# Substitutions in a minibinder against an EfeO-type cupredoxin-like domain

The target is an EfeO-type cupredoxin-like domain-containing protein from Gammaproteobacteria.

Target sequence: MKAFFALLGLSVLAMNVQAETHHVEIKKYKFIPQHIEINAGDTVVWTNKEKRQYHSVWFKSLNPEEPEYVFPDETVTMTFNDAGELNYECGPHPEMTGSVSVVK

Starting binder sequence: GVTIIITRFDAQGQQQQVELPVIQSLAALIAADARAIERFEALLARMRAEGDDDEPARREPEQPLRESQQRYQERLAQQ

Computed backbone of the complex, before any changes:
Amino acid sequence: MKAFFALLGLSVLAMNVQAETHHVEIKKYKFIPQHIEINAGDTVVWTNKEKRQYHSVWFKSLNPEEPEYVFPDETVTMTFNDAGELNYECGPHPEMTGSVSVVK
Amino acid sequence: GVTIIITRFDAQGQQQQVELPVIQSLAALIAADARAIERFEALLARMRAEGDDDEPARREPEQPLRESQQRYQERLAQQ
């Protein structure tokens, strides 16, 4: 009987601590918000809101090769599993920068 | 470590999900080139349909399309 009530409580907590999704818009040659803080295991979705301009989300510290472009109306999704601070930029537009701070 | 899972949609509007290592294999790079070619062609078609006659804007995706095509052929030759 008593263990039965504890299981229900754990189910509610599990829903509240599942991985969260954070959104970054790409428009006007900017990443918005430019800097975000997330928890390890969380996901970030970049959405290109430009009408004609392609961009990229390039973490040079992780990959020396520019990744695939994000075209108008497309999204790129990344999941960050370990704590750390990661800076990125757009390859075609290196003045476009952002960061993801992953906390435990 | 960081784990990267790329989710995007193709020219047909279907969502594609790919888990990528930080350093991609030759086969993964070839597949990425093929997708880039398709998506640049779709962008060019969209710009032409919208009646954009600005010469610099019309030519912008043509150069990276040619570069992607060249990389695709070079990488295929390495298989």

All structures are computed models, and the effects on binding are predictions that have not been tested by experiment.

## 1. A32->Q

The substitution A32->Q, in binder helix 1, gives a predicted gain in binding. Alanine only rests against target E68. Glutamine keeps that contact and reaches the backbone of target E66 with a hydrogen bond, which plausibly accounts for the gain. The variant becomes the parent sequence.

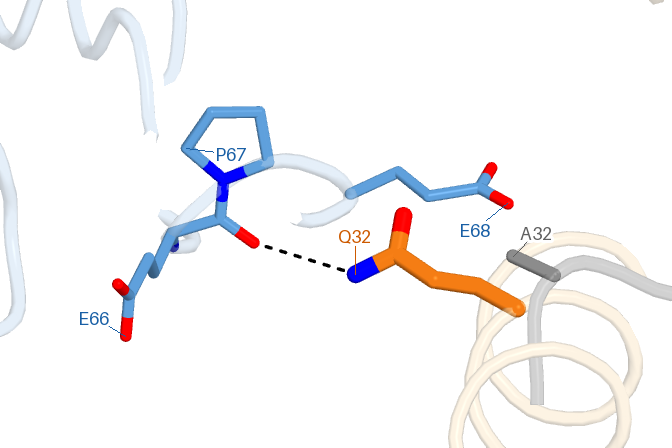
A32->Q, with the old side chain in gray, the new one in orange and target E66, P67 and E68 in blue. Dashes in these pictures mark polar contacts in a single prediction; a bond that most other predictions lack is treated as absent in the text.

## 2. P56->A

With P56->A in binder helix 2, predicted binding is improved. Neither residue touches the target consistently, so any effect is probably indirect. Elsewhere, binder R8 gains contact with target E68, and binder F9 with target E74. A56 is carried forward.

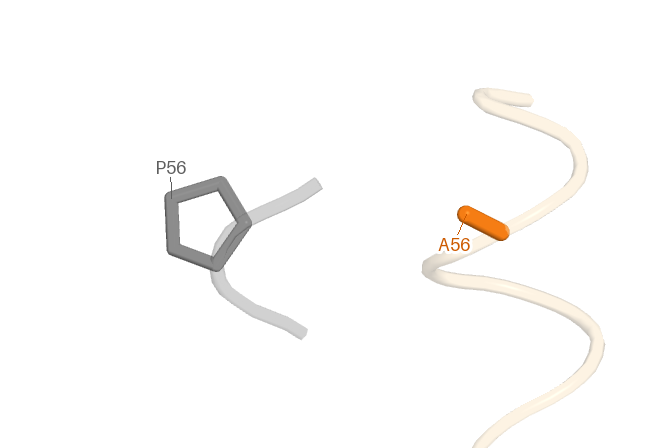
P56->A, with the old binder overlaid on the new pose and no target residue near enough to draw.

## 3. T3->Y/E50->Y

Together, T3->Y in the binder strand and E50->Y in helix 1 are predicted to diminish binding greatly. In the parent sequence, T3 pairs with target T79 through the backbone, and E50 forms a salt bridge with target R52, which tyrosine cannot reproduce. The variant cannot be placed reliably on the target, and neither substitution can be blamed alone. Both are dropped.

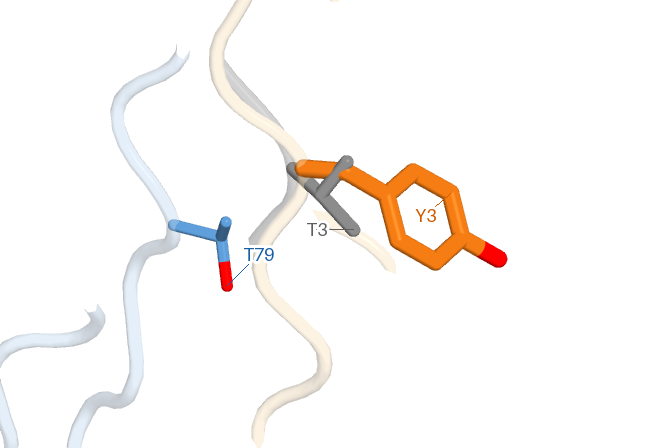
T3->Y beside target T79, with the variant overlaid on the earlier pose.

## 4. I6->L

Predicted binding is stronger with I6->L in the binder strand. The side chain trades contact with target V76 for target E68. Binder L20 also reaches E68, and binder Q24 hydrogen-bonds to the backbone of target E65, although some strand contacts lapse. Leucine branches farther from the backbone than isoleucine and may fit this space better. L6 joins the parent sequence.

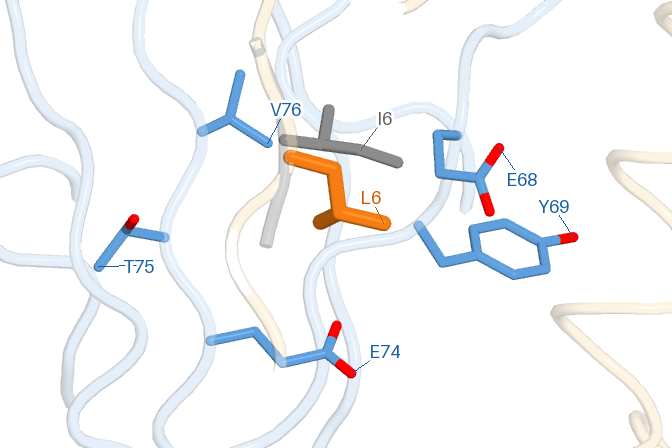
I6->L among target E68, Y69, E74, T75 and V76.

## 5. M47->Y

M47->Y, in binder helix 1, brings a predicted loss. Both side chains lie against target R52, and tyrosine adds a hydrogen bond to its backbone. However, binder L43 loses contact with that arginine, and binder A36 with target Y69. The rigid ring may keep the helix from settling as it does with flexible methionine, which is retained.

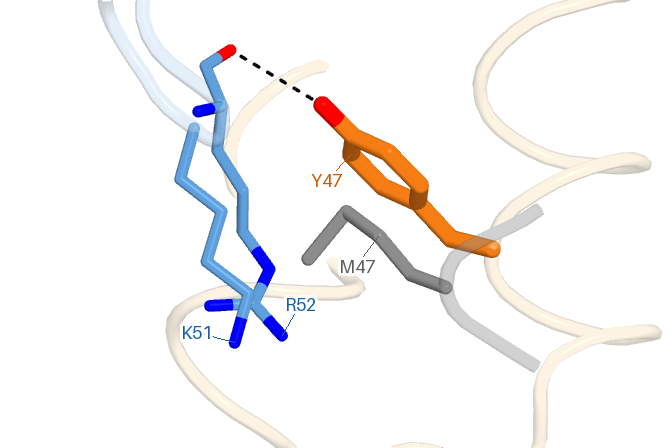
M47->Y beside target K51 and R52.

## 6. L6->F

With L6->F in the binder strand, predicted binding is sharply reduced. Leucine contacts target E68, whereas phenylalanine also touches target Y69, V70 and V76. More contact need not mean a better fit: the ring may be too bulky to sit here without displacing its neighbors. L6 stays.

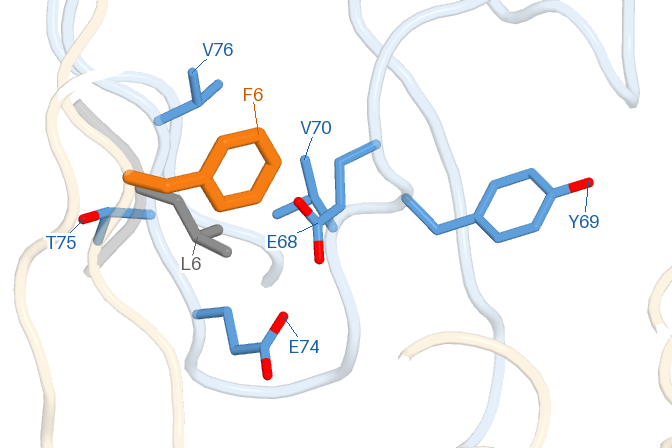
L6->F among target E68, Y69, V70 and V76.

## 7. L6->Q

L6->Q, at the same strand position, produces a large predicted loss. Glutamine lies against target M78 instead of E68, and the binder shifts, with its T3 replacing G1 opposite target N81 and D82. Together with rounds 4 and 6, this suggests a site that prefers a nonpolar side chain of leucine's size and shape. The parent sequence is kept.

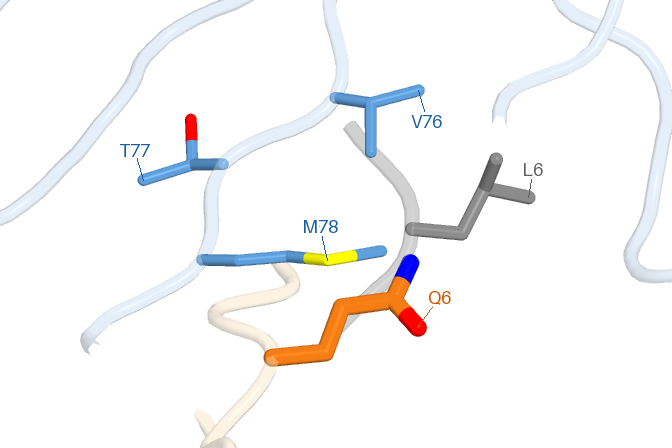
L6->Q near target V76, T77 and M78, with the old binder overlaid on the new pose.

## 8. L29->F/R39->G

Predicted binding is weaker with L29->F/R39->G, both in binder helix 1. Position 29 contacts target E65 either way. Binder R39 forms salt bridges with target E68 and E74, hydrogen-bonds to the backbone of Y69 and lies against F71, while glycine merely grazes F71. That is a plausible cause, but this round cannot separate the substitutions. Neither is kept.

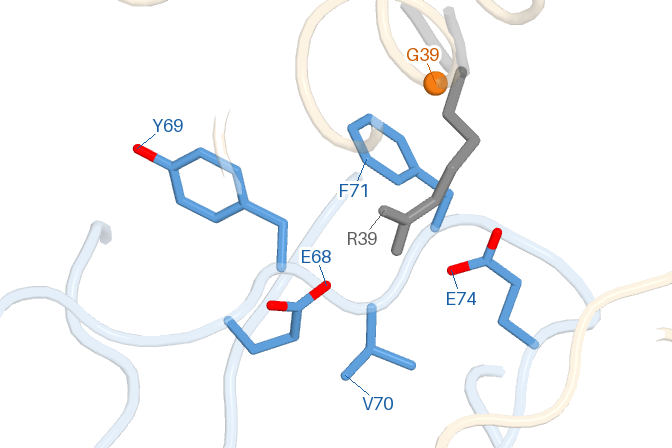
R39->G facing target E68, Y69, V70, F71 and E74.

## 9. R39->N

R39->N, in binder helix 1, leaves predicted binding essentially unchanged. Asparagine preserves contact with target F71 but gives up the polar bonds to target E68, Y69 and E74. Binder R8 takes over those same partners, which may compensate. The parent sequence retains R39.

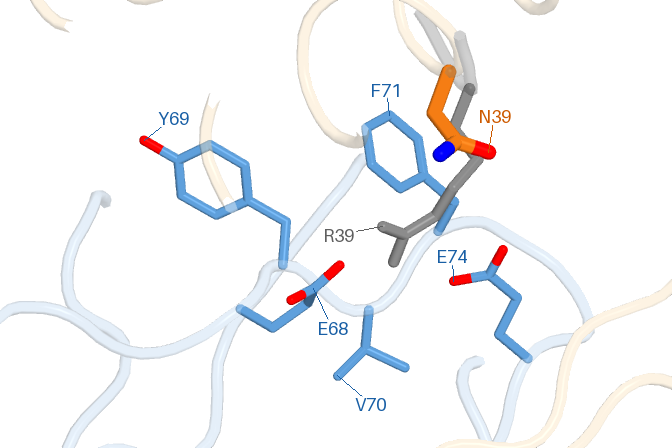
R39->N facing target E68, Y69, V70, F71 and E74.

## 10. V22->T

V22->T, in the loop after the binder strand, is predicted to diminish binding substantially. The backbone hydrogen bond to target N63 survives, but the packing against target L62 does not. Threonine is close to valine in shape, with a hydroxyl replacing a methyl group, so the result points to a need for nonpolar surface here. V22 stays.

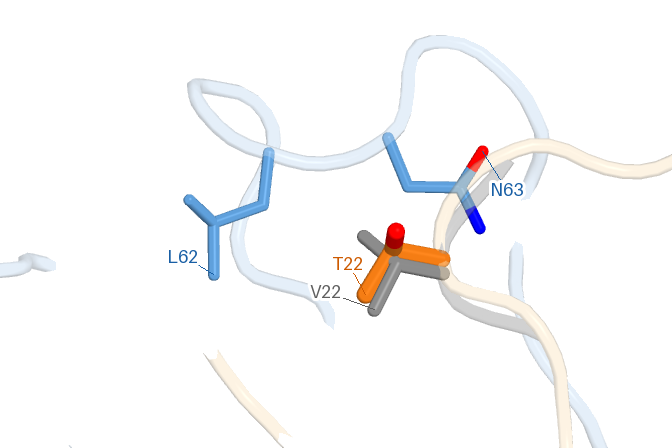
V22->T beside target L62 and N63.

## 11. R35->K

R35->K, in binder helix 1, makes predicted binding much weaker. Arginine forms a salt bridge with target E68, which lysine hardly reaches. Positive charge alone therefore seems insufficient, and the length and broad hydrogen-bonding group of arginine probably matter. R35 is retained.

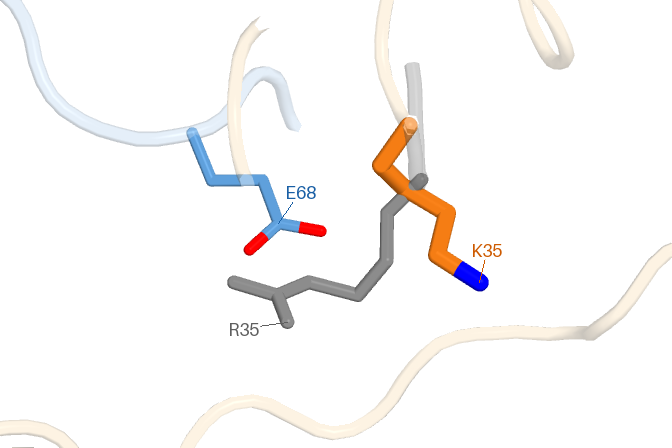
R35->K beside target E68.

## 12. F40->M

For F40->M in binder helix 1, the predicted loss is large. Both residues contact target Y54, Y69 and F71, so the identity of the partners does not explain it. A flat, rigid ring may fill this aromatic patch better than a flexible chain does. The parent sequence keeps F40.

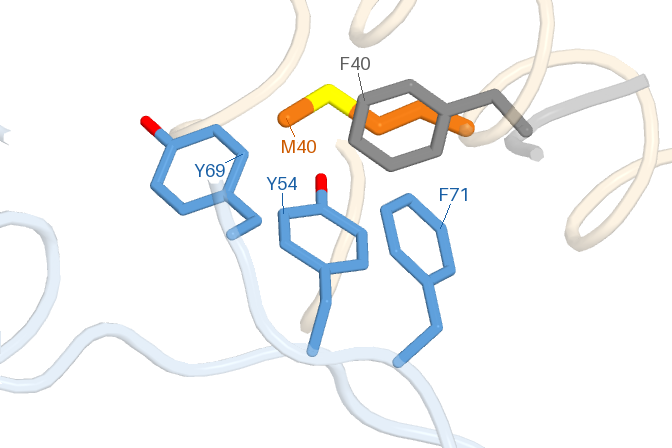
F40->M against target Y54, Y69 and F71.

## 13. R39->E

Predicted binding is reduced by R39->E in binder helix 1. Glutamate still touches target F71, but the bonds to target E68, Y69 and E74 disappear and the binder adopts a different pose. Since neutral asparagine is tolerated, repulsion from the target glutamates is a likelier cause than the missing salt bridges alone. R39 stays.

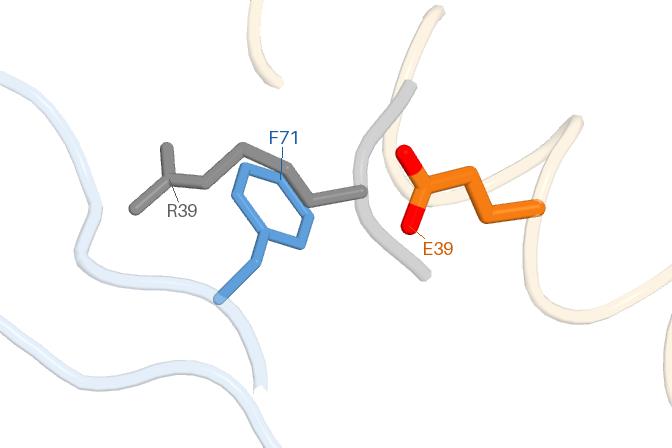
R39->E beside target F71, with the old binder overlaid on the new pose.

## 14. A56->P

A56->P restores the starting residue in binder helix 2, and predicted binding is about the same. Neither residue makes a lasting contact with the target. The advantage of alanine in round 2 may thus depend on the surrounding sequence, and the contacts do not settle why. A56 remains.

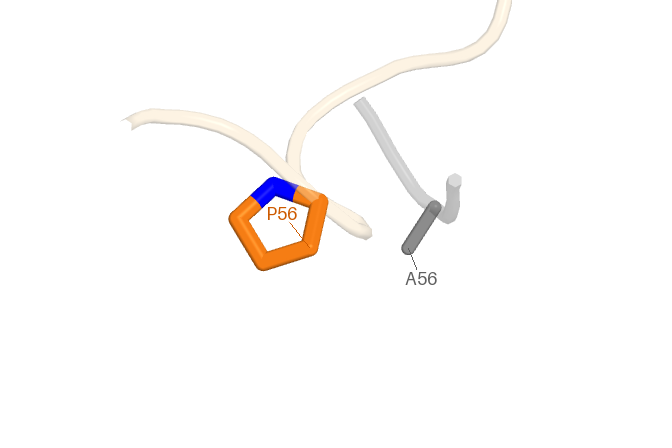
A56->P, with the old binder overlaid on the new pose and no target residue near enough to draw.

## 15. R8->Y

R8->Y, in the binder strand, is predicted to boost binding. Both side chains lie against target E74, but neighboring binder F9 now touches target D73 and makes a backbone hydrogen bond to E74. Tyrosine suits strands and may help seat this one. Binder I23 and Q24 lose contacts with target P64, E65 and E66, as in several unfavorable rounds, so those contacts alone are a poor guide to outcome. Y8 enters the parent sequence.

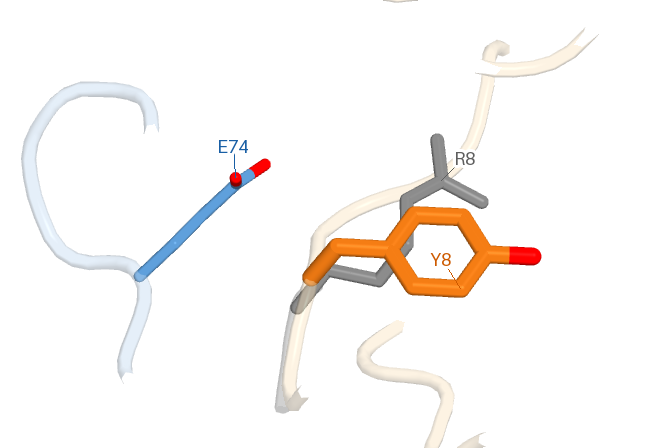
R8->Y beside target E74.

## 16. T3->F

With T3->F in the binder strand, predicted binding is effectively unchanged. The hydrogen bond to target T79 joins backbone to backbone and persists with either side chain. Tolerance of a ring here hints that E50->Y contributes to the loss in round 3, though that substitution is not tested alone. T3 is kept.

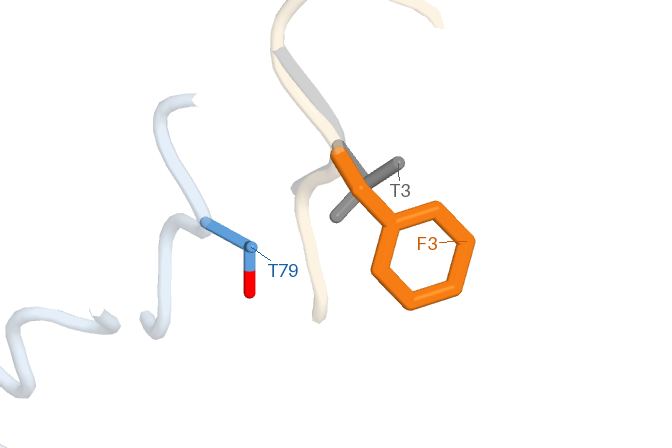
T3->F beside target T79.

## 17. D52->R

D52->R, in the loop between the binder helices, leads to a predicted loss. The binder's aspartate rests against target R52 and forms a salt bridge with it, while the new arginine finds no stable partner. Replacing opposite charges with like ones is the probable cause. Binder D52 is retained.

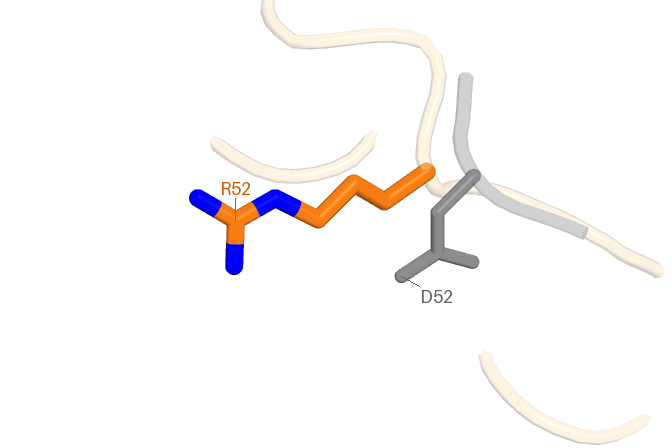
D52->R, with the old binder overlaid on the new pose and no target residue near enough to draw.

## 18. Q24->P/P61->L

Predicted binding is improved by Q24->P/P61->L. In the loop before binder helix 1, proline gives up the hydrogen bond from Q24 to target N63 and only brushes that residue. In helix 2, leucine reaches target Y54, where P61 has no regular contact. Binder A36 also gains contact with target Y69, while binder E50 loses its salt bridge to target R52. Added nonpolar packing or a stiffer loop could each help, and their shares cannot be separated. Both substitutions are kept.

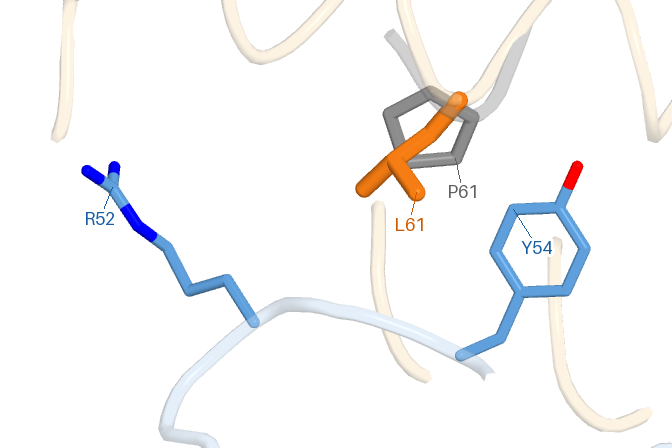
P61->L near target R52 and Y54.

## Resulting design and target preferences

The best design carries I6->L/R8->Y/Q24->P/A32->Q/P56->A/P61->L. Its predicted binding is much stronger than that of the starting sequence, and its interface is modeled with confidence.

Final binder sequence: GVTIILTYFDAQGQQQQVELPVIPSLAALIAQDARAIERFEALLARMRAEGDDDEAARRELEQPLRESQQRYQERLAQQ

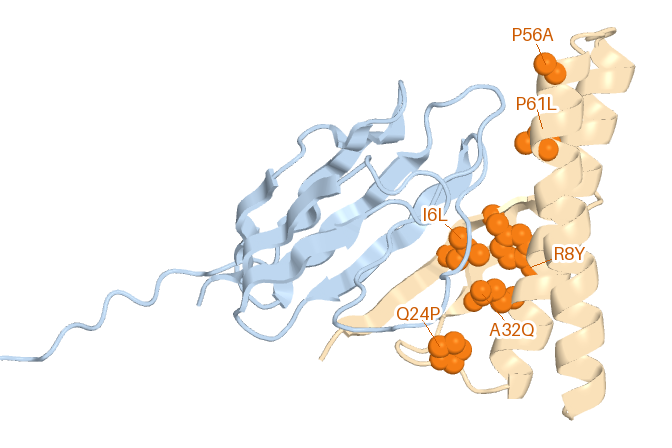
The whole final complex, with the target in pale blue, the binder in pale orange and side chains that differ from the start as orange spheres.

The predictions favor a binder strand whose T3, I5 and T7 pair through the backbone with target T79, T77 and T75. Along it, position 3 accepts threonine or phenylalanine, and position 8 prefers tyrosine to arginine. Position 6 does best with leucine and poorly with phenylalanine or glutamine.

The favored nonpolar contacts are binder V22 against target L62 and an aromatic binder F40 against target Y54, Y69 and F71, with a possible contribution from binder L61. Around the target's acidic E66, E68 and E74, the models favor glutamine at binder position 32 and arginine at 35. Position 39 can be arginine or, at least while binder R8 is present, asparagine. Target R52 is best met by the binder's flexible M47 and acidic D52.

The predictions argue against like charges opposite these charged patches and against rings at binder positions 6 and 47. They also caution against assuming that similar side chains are interchangeable, since V22->T, R35->K and F40->M each bring a large predicted loss.